Client: The target is the ATP synthase epsilon chain from Alphaproteobacteria.

Target sequence: MATLKVDLVSPERLLASVDADMAQIPGMMGDFTALPGHAPFLSTLRPGVVTIHSGGAQTAYFVTGGFAEVSPEAASVLAEEAVERDQLTRAFLDAKLAEAEAAASIAPEEMKAAAALRVNDYRTLIAHSGL

Starting minibinder: DDEKKLKKFLKKLNKELGDDPSFSPFDIEMLQLFFQRQLENLEIKEAMIIEDAKKNGLSKEEIKEKKQKALSELKKKARRILDIAKKLKKKKKQ

Predicted structure:
Amino acid sequence: MATLKVDLVSPERLLASVDADMAQIPGMMGDFTALPGHAPFLSTLRPGVVTIHSGGAQTAYFVTGGFAEVSPEAASVLAEEAVERDQLTRAFLDAKLAEAEAAASIAPEEMKAAAALRVNDYRTLIAHSGL
Amino acid sequence: DDEKKLKKFLKKLNKELGDDPSFSPFDIEMLQLFFQRQLENLEIKEAMIIEDAKKNGLSKEEIKEKKQKALSELKKKARRILDIAKKLKKKKKQ
Repeated sequence: MATLKVDLVSPERLLASVDADMAQIPGMMGDFTALPGHAPFLSTLRPGVVTIHSGGAQTAYFVTGGFAEVSPEAASVLAEEAVERDQLTRAFLDAKLAEAEAAASIAPEEMKAAAALRVNDYRTLIAHSGL
Repeated sequence: DDEKKLKKFLKKLNKELGDDPSFSPFDIEMLQLFFQRQLENLEIKEAMIIEDAKKNGLSKEEIKEKKQKALSELKKKARRILDIAKKLKKKKKQ
């Protein structure tokens, strides 16, 4: 019966605030699952899908980046941008890829690897999205 | 410069964050990381504006306007995320 309080927030709005069984989160070091009792953990997010499981239902949101903090009782996701997965469009992904490519072309040396990763992430997402 | 202006604005937000007893140390750490990310975002946006200016011959006035818009947008993002977080904490108490 243990639950995890999951909040998903962006500057535009609160997207979710629920008691959940688990949340799947696209971390910089790889996708991870937040469960009740999870040790304290803070991660940067890659572009990808946050999936919240509550009461046998799944709710999915696409995030462009941000941070996730997990504790034994809660998971908080602060997204730079987020939309419901079912509202994600090819146009949105194309725009994000173009933005990432532009940023990569001018990235300072210390940011070049991260910028290149973001470009590859969007290319992979587009290739596999069926959009 | 714009970085100093954003740092000053974020310092005010950090004071609001620290003065609010509803935020846990974990909440504070993550919100502070989000604020720091906006400083990184400013660096990238201004570099893109300078590159655009070289390619398209933008005037000093046009560059200033684009930089001011970028700064304003990042301040708004930081303000909005804090305001939403405050509302979320207020609802949990009710």

Consultant: Every structure and binding outcome here is a computed prediction, not a measurement.

Client: Would lysine in place of the binder's Glu29 help or hurt the interaction?

Consultant: Hurt, badly, by prediction. Lysine still touches target Leu42, but binder Leu33 loses that residue and binder Arg37 loses target Phe67. The charge reversal may unsettle neighbouring packing, though the contacts hardly explain so large a drop. The starting sequence remains the working design.

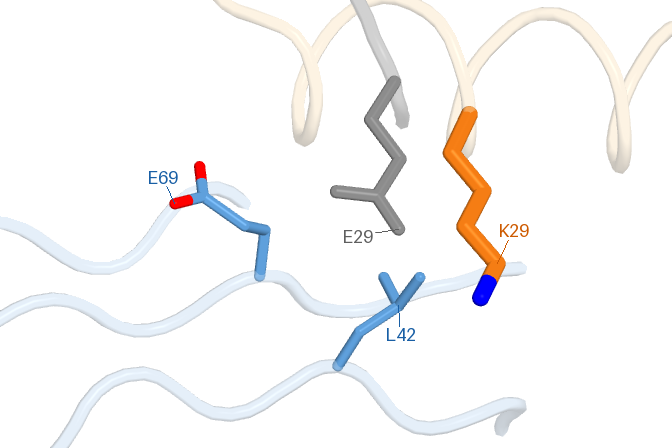
Lysine in place of Glu29 near target Leu42 and Glu69, with the old side chain gray, the new one orange and target residues blue. Only one of the repeated predictions is pictured each time, with dashes for its possible hydrogen bonds; some don't hold up in repeat predictions, and the text doesn't count them.

Client: How do aspartate in place of Glu51 and tyrosine in place of Leu88 change affinity?

Consultant: They probably lower it sharply. The shorter aspartate no longer reaches target Ile106. Tyrosine hydrogen-bonds to target Ser76 but gives up leucine's hydrophobic contact with target Leu14. Either edit could be responsible, and neither is kept.

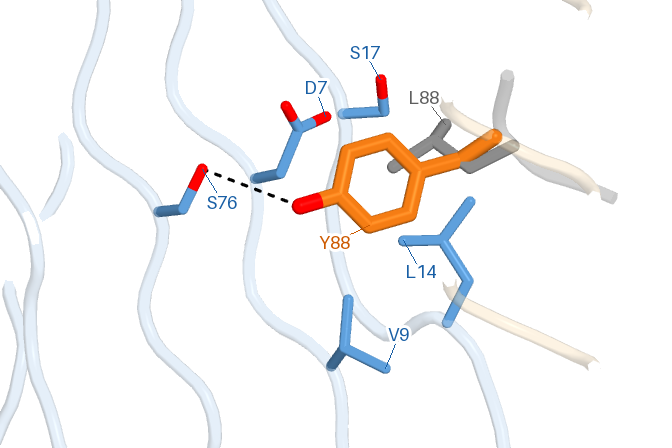
Tyrosine in place of Leu88, near target Asp7, Leu14 and Ser76.

Client: What is expected from glutamate in place of Asp27 and lysine in place of Phe34?

Consultant: Binding is likely much impaired, with no reliable placement on the target. Phe34 lies against target Pro11, Leu78 and Glu80, a partly hydrophobic site that may resist a charged lysine. Glutamate also retains the negative charge that sits near target Glu69.

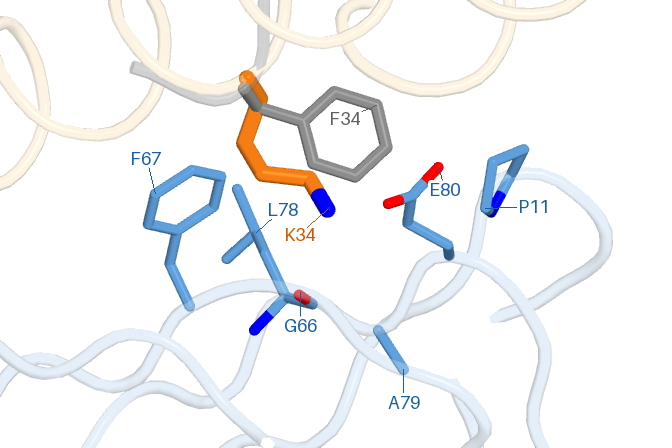
Lysine in place of Phe34, overlaid on the earlier pose near target Pro11, Leu78 and Glu80.

Client: Does the variant with valine in place of Leu33 and aspartate in place of Lys92 lose affinity?

Consultant: Yes, a large loss is predicted. The smaller valine holds target Phe67 but not Leu42. Aspartate trades a salt bridge with target Asp7 for one with target Lys5. Other binder contacts with Leu42, Phe67 and Leu78 disappear, suggesting looser hydrophobic packing.

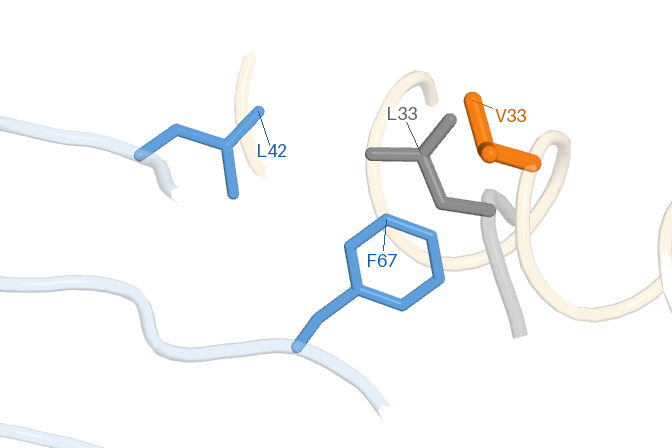
Valine in place of Leu33, beside target Leu42 and Phe67.

Client: Would leucine in place of Ile84 and proline in place of Lys92 help or hurt?

Consultant: They are predicted to hurt considerably. Leucine keeps target Val9 and Pro11 but loses Arg13. Proline removes the salt bridge to target Asp7 and, lacking a backbone amide hydrogen, may fray the end of the binder's third helix.

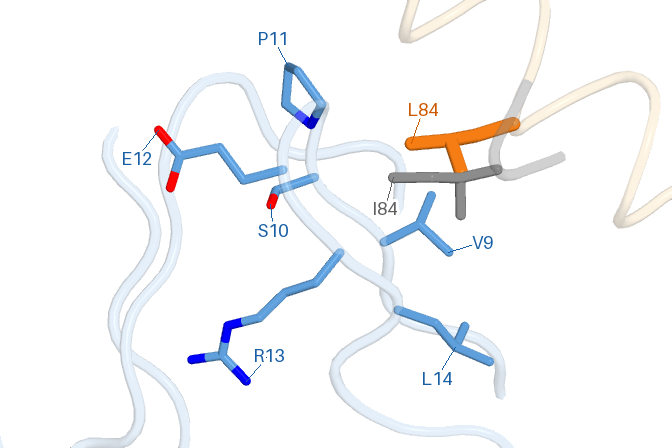
Leucine in place of Ile84, near target Val9, Pro11 and Arg13.

Client: How does serine in place of Asp27 change affinity?

Consultant: It probably raises it. Aspartate puts a negative charge beside target Glu69, whereas serine hydrogen-bonds to that residue, including through the backbone. Binder Pro25 also gains a backbone hydrogen bond with target Ser76. Exchanging repulsion for hydrogen bonding plausibly explains the gain, and this becomes the working design.

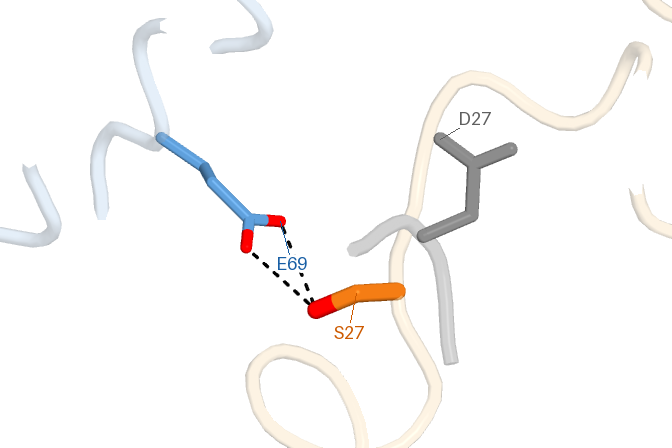
Serine in place of Asp27, beside target Glu69.

Client: What should I expect from valine in place of Phe34 and methionine in place of Ile44?

Consultant: Likely weaker binding than the working design. Methionine keeps isoleucine's partners, target Ala103, Ile106 and Met111. Valine retains target Phe67 and Leu78 but falls short of Gly66, Ala79 and Glu80. The missing ring is the likelier cause, though the edits come together.

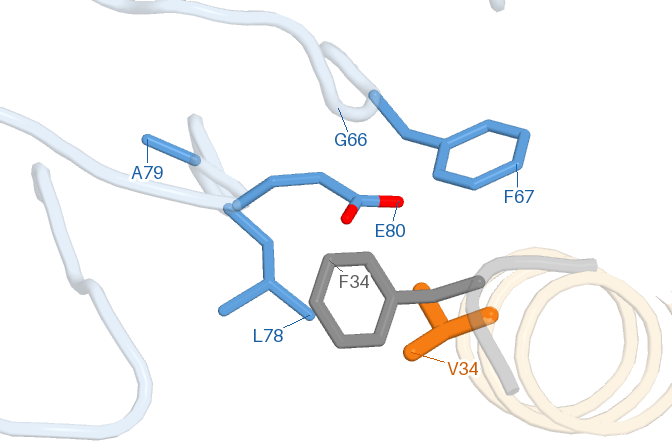
Valine in place of Phe34, near target Phe67, Leu78 and Glu80.

Client: Do glutamate in place of Ile44 and glutamine in place of Lys92 cost affinity?

Consultant: No, predicted affinity is about the same. Glutamate keeps target Ala103 while losing Ile106 and Met111, and glutamine drops what is by now a marginal contact with target Asp7. Both positions seem tolerant, but the working design stays unchanged.

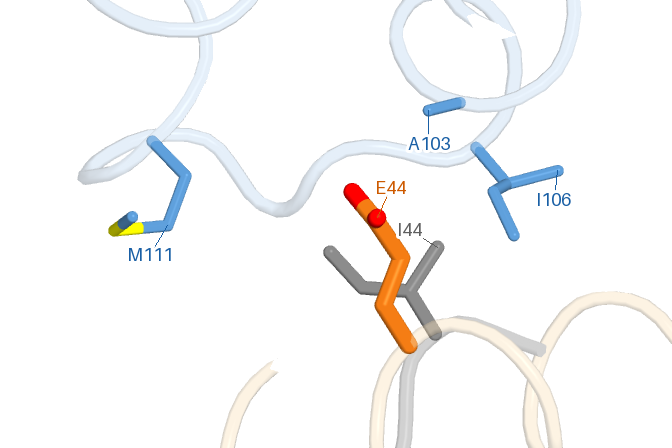
Glutamate in place of Ile44, near target Ala103, Ile106 and Met111.

Client: Would alanine in place of Arg37 and tryptophan in place of Gln38 help or hurt?

Consultant: Hurt, the predictions say. Alanine gives up arginine's light contacts with target Thr44, Phe67 and Glu80. Tryptophan finds target Pro11 but forfeits glutamine's hydrogen bond to Glu80. That acid may need polar partners.

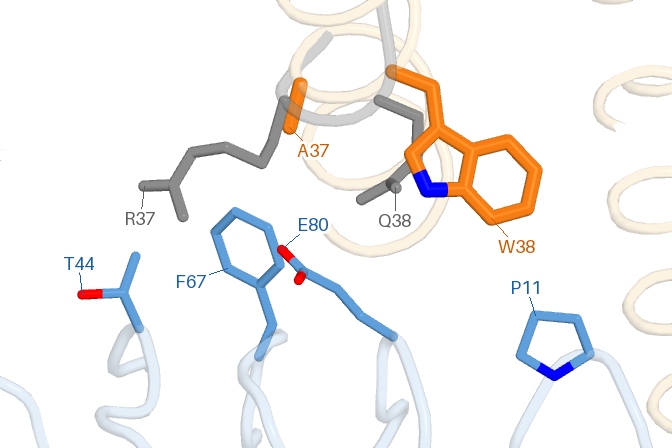
Tryptophan in place of Gln38 and alanine in place of Arg37, near target Pro11, Phe67 and Glu80.

Client: How do phenylalanine in place of Asn41 and valine in place of Met48 affect affinity?

Consultant: They probably lower it. Valine preserves methionine's contacts with target Ala102 and Ile106. Phenylalanine cannot replace asparagine's hydrogen bond to target Glu80 and finds no lasting partner, which again suggests that polar contacts there matter.

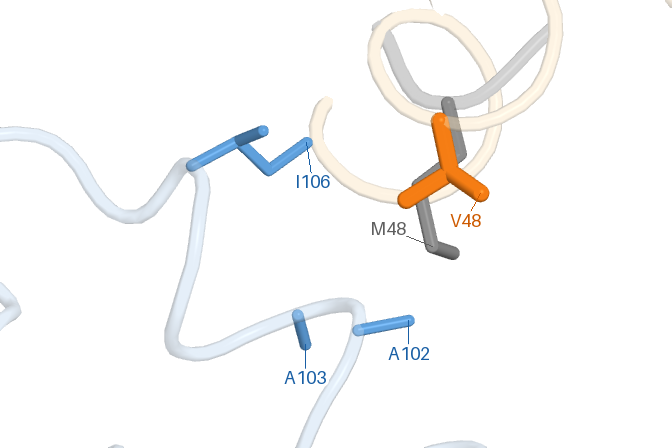
Valine in place of Met48, near target Ala102 and Ile106.

Client: What is the outlook for methionine in place of Phe26 and histidine in place of Glu51?

Consultant: Binding is likely improved. Phenylalanine rests against target Val9, Ser76 and Leu78, while the flexible methionine settles against Pro40, Phe41, Leu42 and Glu69. Binder Leu31 regains target Leu78, and binder Phe34 regains target Pro11. Position 51 makes no stable contact either way, so repacking seems the likelier cause, though a charge effect remains possible. Both edits join the working design.

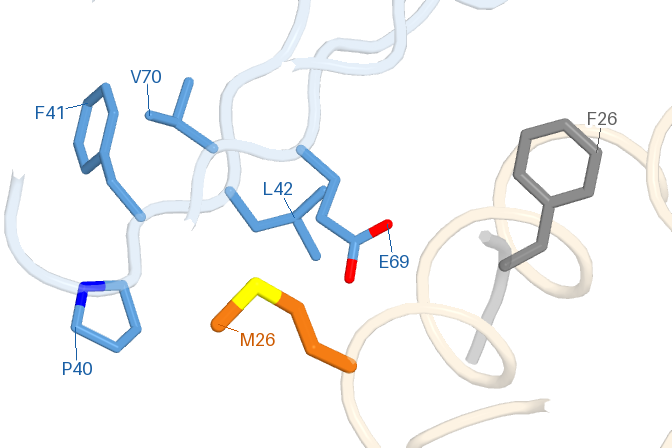
Methionine in place of Phe26 near target Pro40, Leu42 and Glu69, with the old binder overlaid on the new pose.

Client: With leucine in place of both Met30 and Ile81, is affinity lost?

Consultant: Yes, a loss is predicted. Leu30 misses methionine's contacts with target Leu42 and Ala68, and Leu81 keeps target Leu78 but loses Ser10 and Pro11. Binder Met26 also leaves target Pro40, Leu42 and Glu69. These side chains are all hydrophobic, so shape presumably matters.

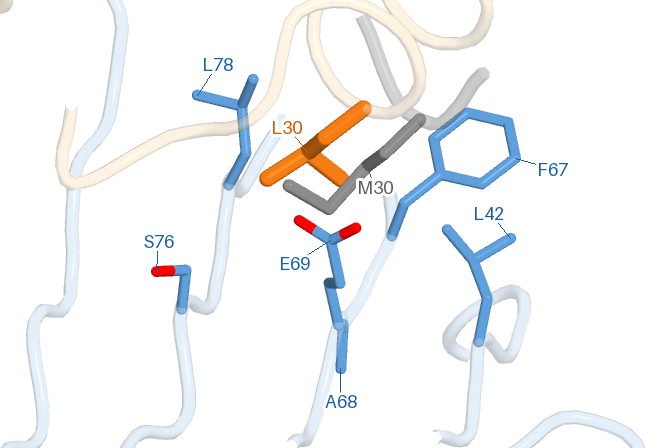
Leucine in place of Met30, near target Leu42, Phe67 and Leu78.

Client: Would phenylalanine in place of Leu33 and tyrosine in place of Leu88 help or hurt?

Consultant: They are expected to hurt greatly. Phenylalanine merely keeps target Phe67. Tyrosine hydrogen-bonds to target Asp7 but again loses Leu14, and binder Ser27 loses its backbone hydrogen bond with target Glu69. The rings may be too bulky, though neither is tested alone.

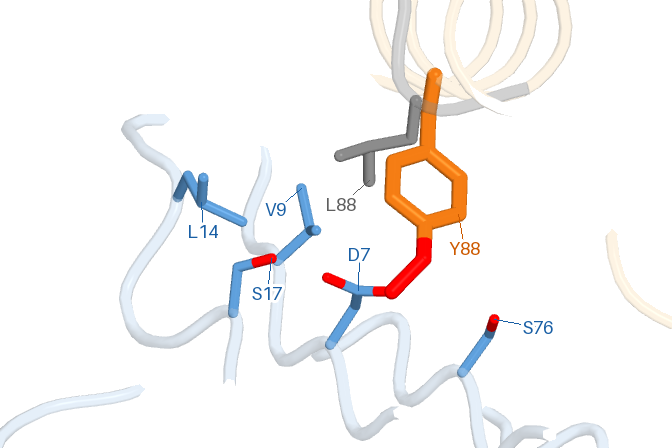
Tyrosine in place of Leu88, near target Asp7 and Leu14.

Client: How do methionine in place of Glu29 and leucine in place of Lys92 change affinity?

Consultant: They probably leave it unchanged. Methionine touches target Leu42 as glutamate does, while leucine abandons the salt bridge with target Asp7. Neither original charge appears essential, and the working design stands.

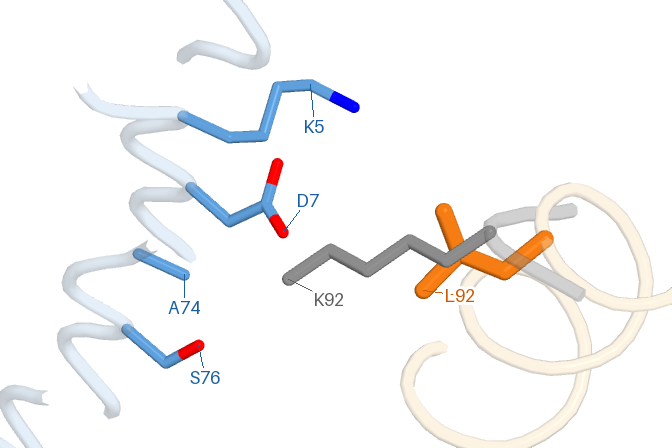
Leucine in place of Lys92, near target Lys5 and Asp7.

Client: What is expected from leucine in place of Met30 alone?

Consultant: Binding is likely impaired. Leucine keeps target Phe67, Glu69 and Leu78 but again loses Leu42 and Ala68, and binder Met26 again slips from its site. In these surroundings, the shorter, branched side chain seems to fit less well.

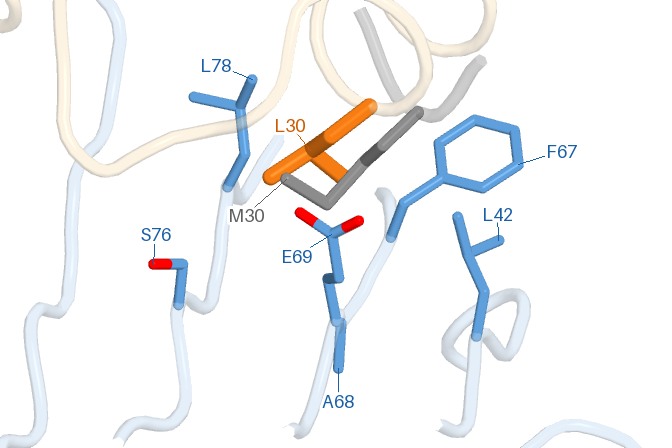
Leucine in place of Met30, near target Leu42, Ala68 and Glu69.

Client: Does the variant with proline in place of Ile44 and alanine in place of Leu88 lose affinity?

Consultant: Yes, heavily by prediction, and no dependable bound arrangement emerges. Ile44 touches target Ala103 and Met111, but the earlier tolerance of glutamate suggests proline's greater hazard is breaking the binder's second helix. Alanine probably also removes leucine's reach to target Asp7 and Leu14.

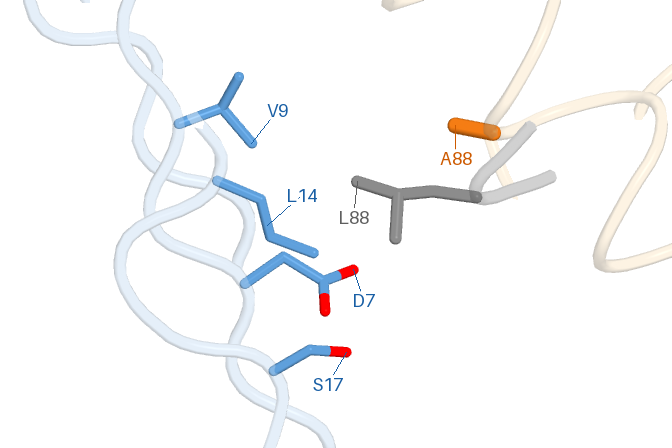
Alanine in place of Leu88, overlaid on the earlier pose near target Asp7 and Leu14.

Client: Would histidine in place of Met30 and methionine in place of Phe34 help or hurt?

Consultant: Hurt, severely, in the model, and the binder shifts. Histidine keeps only target Phe67, losing Leu42, Ala68, Glu69 and Leu78. Met34 gains target Gly66 and Leu78 but loses Pro11 and Glu80. A polar ring may suit this hydrophobic centre poorly.

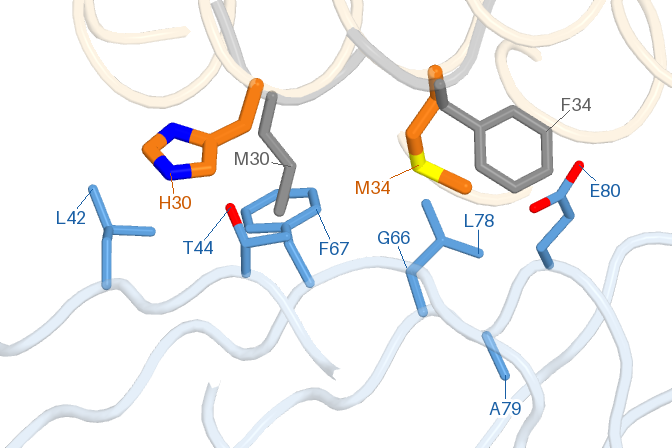
Histidine in place of Met30 and methionine in place of Phe34 near target Leu42, Phe67 and Leu78, with the old binder overlaid on the new pose.

Client: How do leucine in place of Met30 and methionine in place of Ala85 change affinity?

Consultant: They probably raise it. Met85 reaches target Leu78, where alanine makes no steady contact, and Leu30 now holds all of Met30's partners, including target Leu42 and Ala68. Since leucine alone is unfavorable, Met85 appears to make the difference, perhaps by filling space beside Leu78. Both edits are kept.

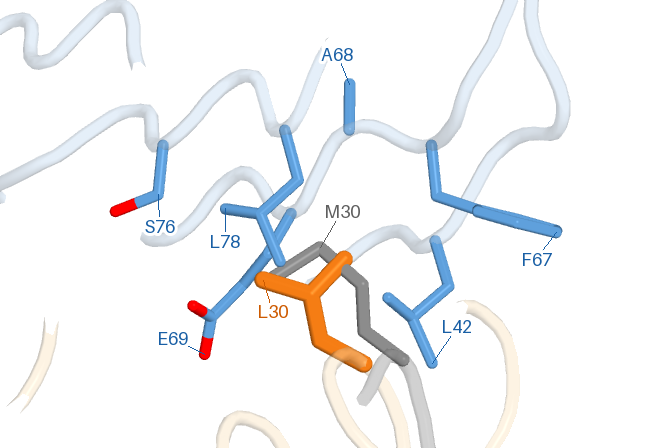
Leucine in place of Met30, near target Leu42, Phe67, Ala68 and Leu78.

Client: Which design is best overall?

Consultant: That last one, carrying Met26, Ser27, Leu30, His51 and Met85. It has a confidently modelled interface and is predicted to bind far better than the start.

Final sequence: DDEKKLKKFLKKLNKELGDDPSFSPMSIELLQLFFQRQLENLEIKEAMIIHDAKKNGLSKEEIKEKKQKALSELKKKARRILDIMKKLKKKKKQ

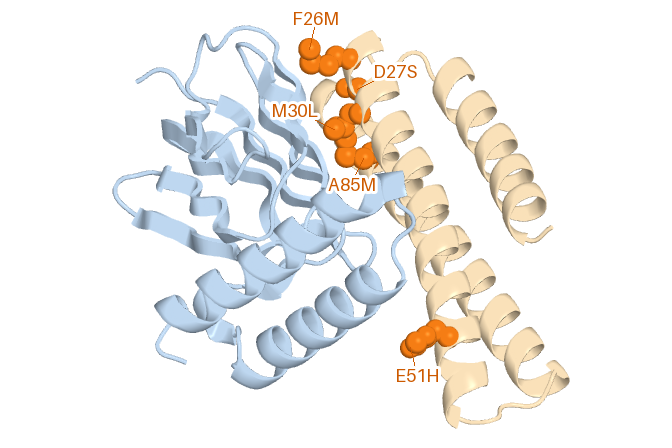
The final complex, with the target pale blue, the binder pale orange and side chains that differ from the start as orange spheres.

Client: What does this target want from a binder?

Consultant: The predictions favor well-fitted hydrophobic side chains over target Leu42, Phe67 and Leu78: binder Met26, Leu33, Phe34, and either Met30 or Leu30 paired with Met85. Binder Ile81, Ile84 and Leu88 cover the target's stretch from Asp7 to Leu14.

They also favor hydrogen-bonding partners for the target's acids: binder Ser27 for Glu69, and binder Arg37, Gln38 and Asn41 around Glu80. Binder positions 44 and 92 look more forgiving.

They disfavor an acid at binder position 27 and lysine at 29. From paired edits, and so less certainly, they also disfavor helical prolines, histidine at 30, replacing Phe34, and larger or smaller side chains at 33 and 88.